A nanobody against the Caldimonas tepidiphila head-tail joining protein

The site poses a problem of mixed chemistry. The target, the head-tail joining protein of Caldimonas tepidiphila, begins with a helix in which methionine and leucine sit among arginines, and nearby strands carry both greasy and charged side chains. A binder has to shelter nonpolar surface from water without stranding a charge. Every structure here, and every gain or loss in binding, is a computational estimate, not a measurement.

Target: MLDAAAMVDRLYRRLGTPATHMSAASGIETAVHVILDMGGGDASIAGLMQGDSPSLKLPAAAVTAGVRKGDTFQIGATTWRAREAGQPLRDGAELLVSLAKD

Starting nanobody: DVQLVESGGGSVQAGGSLRLSCAASGRTFSTLLLAWFRQAPGKEREFVVAILAFDGYTSYADSVKGRFTISVDNAKDTVYLQMNSLKPEDTAVYYCAALVLDSSNNLRYDYWGLGTQVTVSS

Numbering runs sequentially along each chain and follows no antibody scheme. All replacements are in the binder, and each mutant is built on the incumbent, the best design so far. The starting nanobody, the first incumbent, has no reliable modelled pose on the target.

Mutant 1. Consider L52D, F54V and D55Q in CDR2, with L101V in CDR3. Predicted affinity falls relative to the incumbent. CDR2 has its negative charge relocated, and three hydrophobic side chains shrink or turn polar. Neither design docks convincingly, so no particular contact accounts for the decline.

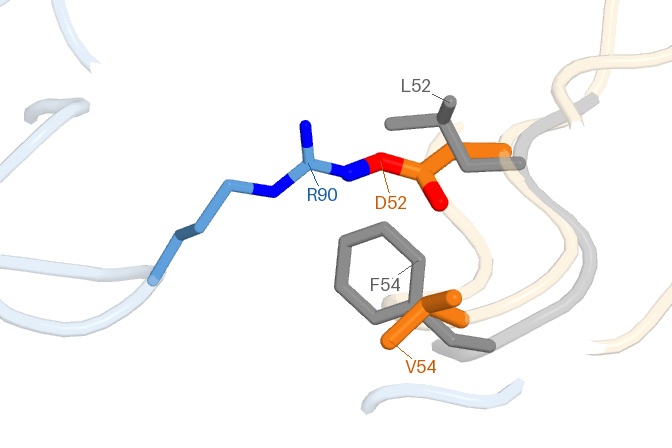
L52D and F54V with target R90, the old binder overlaid on the new pose; in close-ups, old side chains are gray, new ones orange and target residues blue. These views use one predicted model apiece and draw its polar contacts as dashes; the text goes by what most predictions agree on, which may be fewer bonds.

Mutant 2. With L33Y in CDR1, Y57M in CDR2, and L99A and R108D in CDR3, the binder is predicted to bind more weakly than the incumbent. One aromatic ring arrives and another leaves, while CDR3 loses bulk and has a charge reversed. The pose stays uncertain, and the four effects cannot be separated.

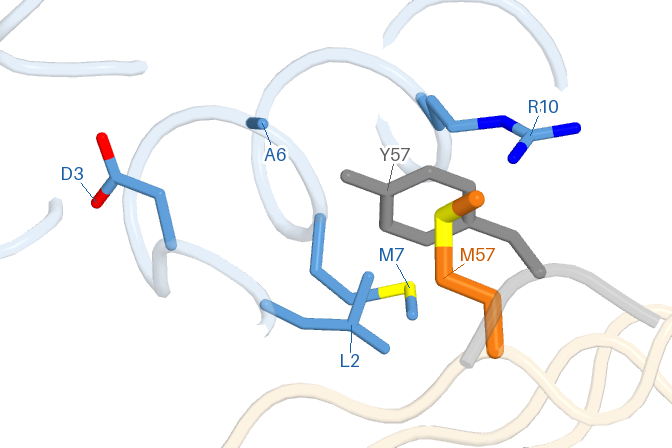
Y57M with target L2, D3, A6, M7 and R10.

Mutant 3. The modelled interface for L52Y and Y57H in CDR2, with L107F in CDR3, is likely worse than the incumbent's. Two leucines become larger, flatter aromatics, and a tyrosine becomes a smaller polar ring. No dependable placement emerges to show how these shapes meet the target.

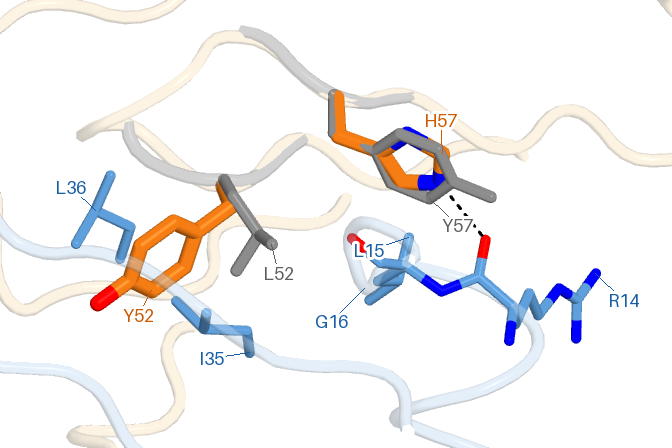
L52Y and Y57H with target R14, L15, G16, I35 and L36, the old binder overlaid on the new pose.

Mutant 4. Take Y57G in CDR2 and S104H in CDR3. Computed affinity is lower than the incumbent's. Glycine removes an entire aromatic side chain and frees the backbone, while histidine adds a polar ring to the other loop. With the pose unresolved, either could be responsible.

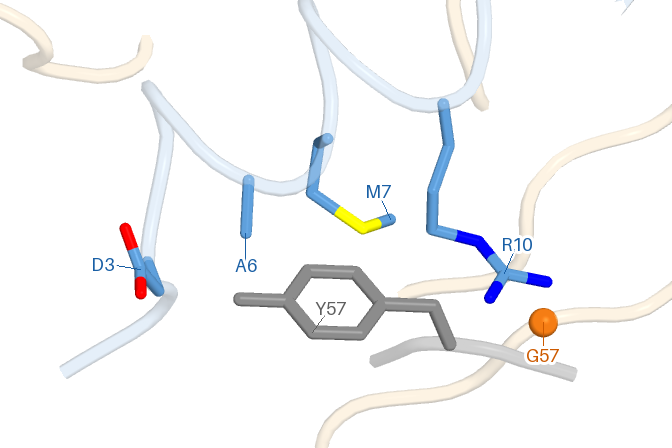
Y57G with target D3, A6, M7 and R10.

Mutant 5. The binder carrying L33V, Y57G, L99G and L101S is expected to bind more weakly than the incumbent. All three CDRs give up hydrophobic bulk. Having less surface to bury is a plausible cost, although there are no trustworthy contacts to confirm it.

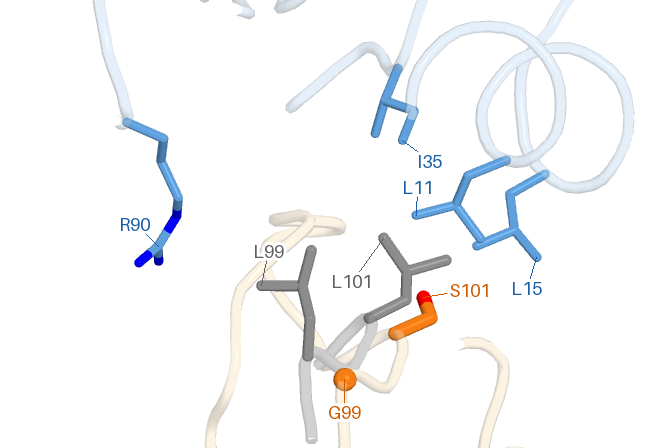
L101S and L99G with target L11, L15, I35 and R90.

Mutant 6. For F54D and Y57L in CDR2, with S104Y in CDR3, the predicted interface is likely poorer than the incumbent's. CDR2 trades two aromatic rings for a carboxylate and an aliphatic side chain. An extra acid might seem suited to an arginine-bearing helix, but this combination finds no settled pose.

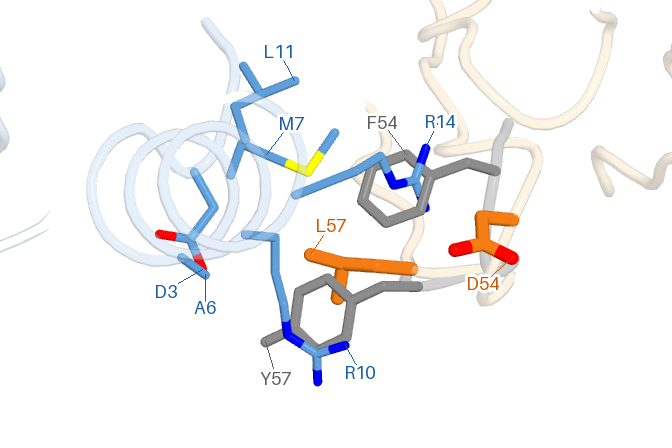
Y57L and F54D with target D3, A6, M7, R10, L11 and R14.

Mutant 7. Consider Y57L in CDR2 alongside N106W, L107V and R108K in CDR3. Predicted affinity drops below the incumbent's. CDR3 exchanges an amide for a large indole, shortens a leucine and keeps its positive charge. Docking remains ambiguous and offers no explanation.

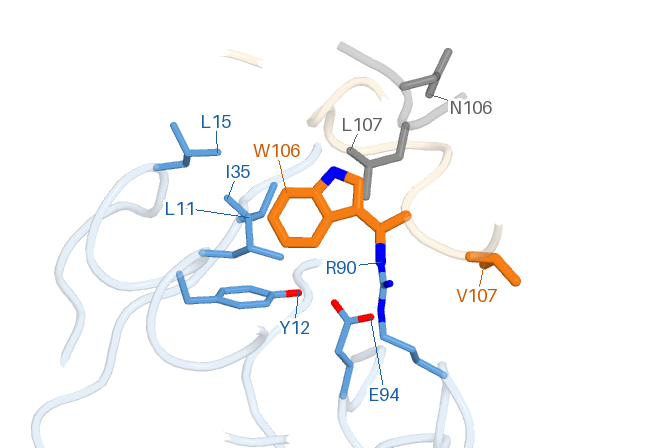
N106W and L107V with target L11, Y12, L15, I35, R90 and E94, the old binder overlaid on the new pose.

Mutant 8. With L52Q in CDR2 and N105I in CDR3, modelled binding is weaker than the incumbent's. The replacements run in opposite directions, making one loop more polar and the other greasier. Neither can be tied to a reliable contact, and the starting sequence remains the incumbent.

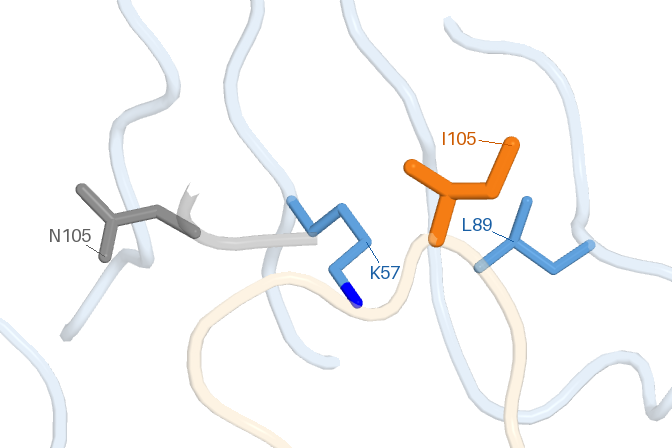
N105I with target K57 and L89, the old binder overlaid on the new pose.

Mutant 9. The modelled interface for L32P in CDR1 and S59L in CDR2 is likely better than the incumbent's. A well-defined pose now appears. Binder P32 rests against target L11 and L15, and binder L59 lies against target A4 and M7, toward the other end of the same helix. Proline may stiffen CDR1 while presenting a compact nonpolar ring, and leucine offers hydrophobic surface that serine lacks. The credit belongs to the pair, and both are carried forward.

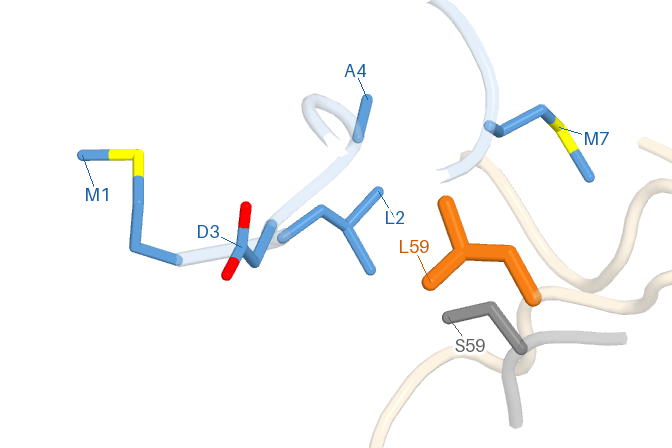
S59L with target M1, L2, D3, A4 and M7.

Mutant 10. Take T31I in CDR1 with N105G, Y109F and D110G in CDR3. Predicted affinity rises above the incumbent's. Binder positions 31, 109 and 110 make no lasting target contact before or after. G105 grazes target I35 and K57, where the asparagine had no stable contact. Nearby, binder L101 shifts from target L15 to I35, and binder L107 lets go of I35. The glycines may allow CDR3 to settle differently against the strands, but the contacts explain the gain only loosely. All four replacements are kept.

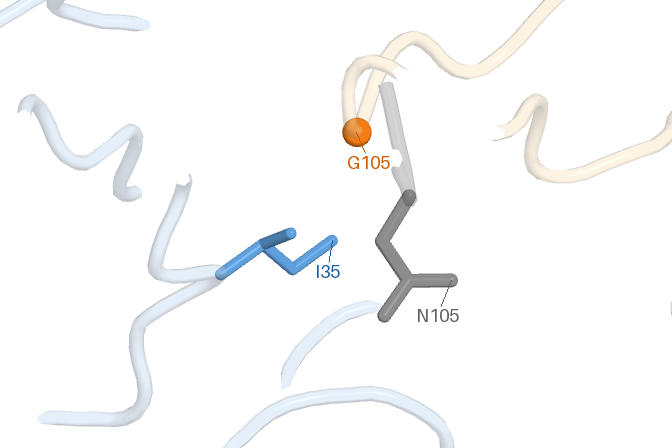
N105G with target I35.

Mutant 11. The binder with P32S in CDR1 and L52F and D55G in CDR2 is predicted to bind far more weakly than the incumbent. Its pose is no longer reliable. In the incumbent, P32 covers target L11 and L15, L52 nestles against target M7, R10 and L11, and D55 forms a salt bridge with target R10. The mutant makes the first polar, enlarges the second and deletes the charge of the third. Any of these could unsettle the hold on the helix.

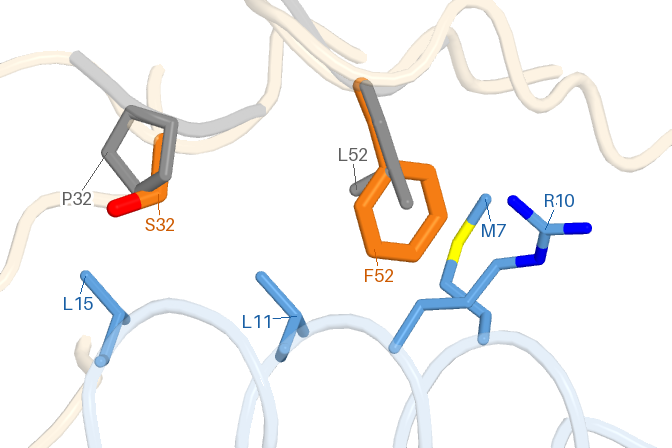
L52F and P32S with target M7, R10, L11 and L15, the mutant overlaid on the incumbent's pose.

Mutant 12. For F54I in CDR2 and G105T in CDR3, the computed interface is likely far worse than the incumbent's. Binder F54 had lain against target R10, L11 and R14, and G105 had brushed target I35 and K57; the mutant has no dependable pose. A flat ring may suit the long arginine side chains better than isoleucine does, or threonine may restrict a loop that needs glycine's freedom.

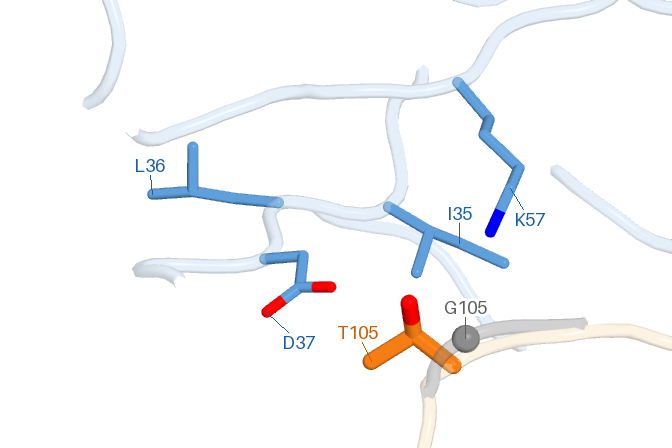
G105T with target I35, L36, D37 and K57.

Mutant 13. Consider F54Y and T58I in CDR2, with L107I in CDR3. Predicted affinity falls far below the incumbent's, and the pose becomes uncertain. Tyrosine adds a hydroxyl to the ring that met target R10, L11 and R14. Binder T58 had only skimmed target M7, whereas L107 had pressed against target L11 and Y12 and formed a backbone hydrogen bond with target R90. These modest changes together cost a great deal, suggesting sensitivity to exact shape.

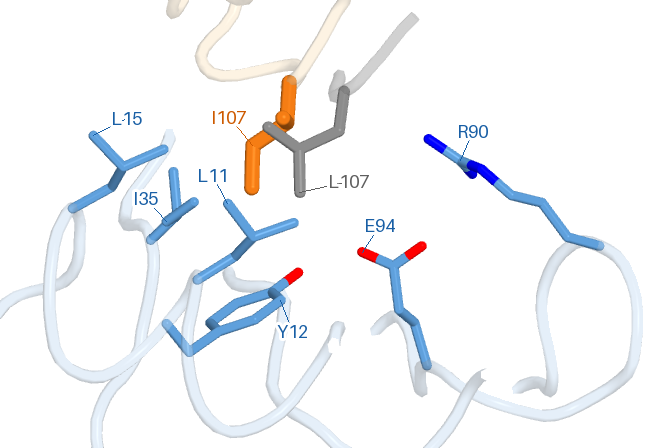
L107I with target L11, Y12, L15, I35, R90 and E94.

Mutant 14. With L52F in CDR2 and L107I in CDR3, the binder is expected to bind far more weakly than the incumbent. Here a pose survives. F52 meets the same target residues as leucine did: M7, R10 and L11. I107 keeps target L11 and the backbone hydrogen bond to R90, but trades Y12 for L15 and I35. Binder L101 regains target L15, and binder D62 gains a hydrogen bond to the backbone of target M1. However, binder A50 loses target M7, and binder Y57 loses A6 and M7. The larger ring may wedge CDR2 away from the helix, though neither replacement is tested alone.

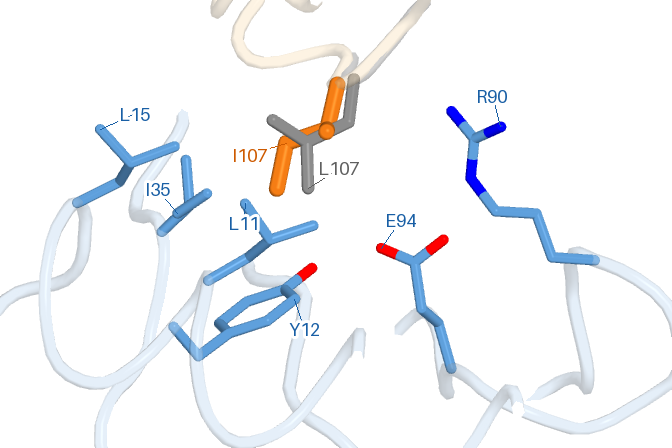
L107I with target L11, Y12, L15, I35, R90 and E94.

Mutant 15. The predicted interface for L34M in CDR1, A53T in CDR2 and S104H in CDR3 is likely better than the incumbent's. Binder positions 34 and 53 have no persistent target contact in either design. Position 104 gives up a backbone hydrogen bond to target K57, and the histidine only lightly touches target D37 and K57. These contacts do not explain the gain, which may come from loop shaping. S104H also appeared in mutant 4, with a different partner and background, so it earns no separate credit. All three are carried forward.

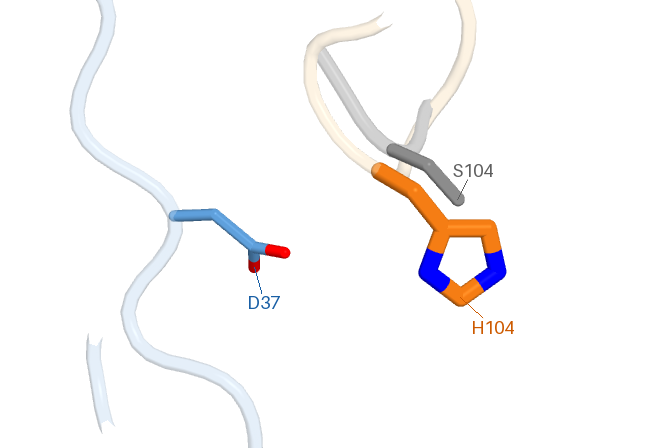
S104H with target D37.

Mutant 16. Take F54T and D55E in CDR2 with H104K in CDR3. Computed affinity is lower than the incumbent's. Binder T54 hydrogen-bonds to target R14, replacing the phenylalanine's packing against L11 and R14. E55 preserves the salt bridge to target R10, and K104 turns a light touch into salt bridges with target D37 and D52. Binder L33 picks up target L11, while binder A50 loses target M7. Polar pairings must compete with water, and here they may fail to repay the lost aromatic packing.

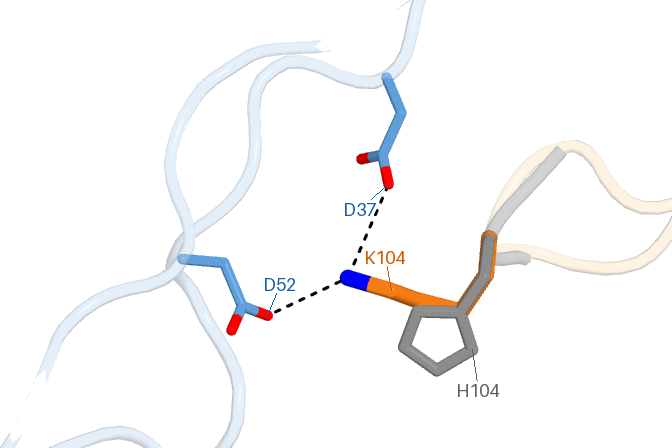
H104K with target D37 and D52.

The best design overall is mutant 15, which carries T31I, L32P, L34M, A53T, S59L, S104H, N105G, Y109F and D110G. It has a well-defined modelled interface and is predicted to bind far better than the starting nanobody.

Final nanobody: DVQLVESGGGSVQAGGSLRLSCAASGRTFSIPLMAWFRQAPGKEREFVVAILTFDGYTLYADSVKGRFTISVDNAKDTVYLQMNSLKPEDTAVYYCAALVLDSHGNLRFGYWGLGTQVTVSS

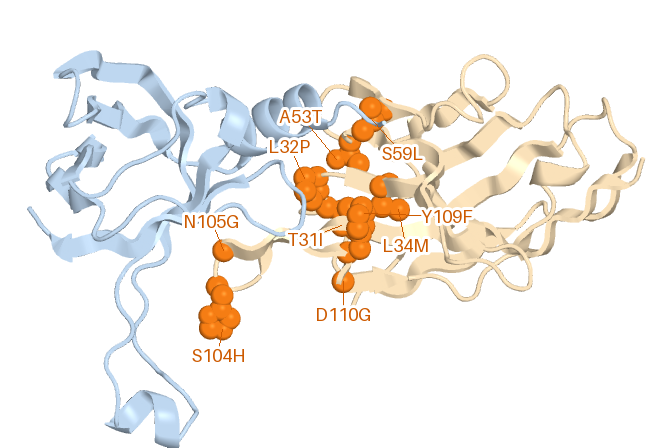
The whole final complex, with the target pale blue, the binder pale orange and side chains that differ from the start as orange spheres.

The predictions favor a closely fitted nonpolar cover for the target's first helix. Target M7 is surrounded by binder L33, A50, L52, Y57 and L59, and target L11 by binder P32, L52, F54 and L99. At the start of the target chain, binder L59 and framework F47 cover L2, with L59 also reaching A4. Farther along, binder L107 meets target Y12, and binder P32 meets L15. The preferred side chains are a compact ring at binder position 32, leucines at 52, 59 and 107, and aromatics at 54 and 57, which lie against target R14 and R10 respectively.

Around this core, the models favor an acid at binder position 55 to pair with target R10, a hydrophobic residue at 101 for target I35, and an asparagine at 106 to hydrogen-bond with target K57, with glycine beside it at 105. They argue against enlarging L52, swapping L107 for isoleucine, thinning the hydrophobic face, or giving up F54 for extra polar contacts. Since every mutant combines replacements, these preferences are inferences from groups, and none is established for a single position alone.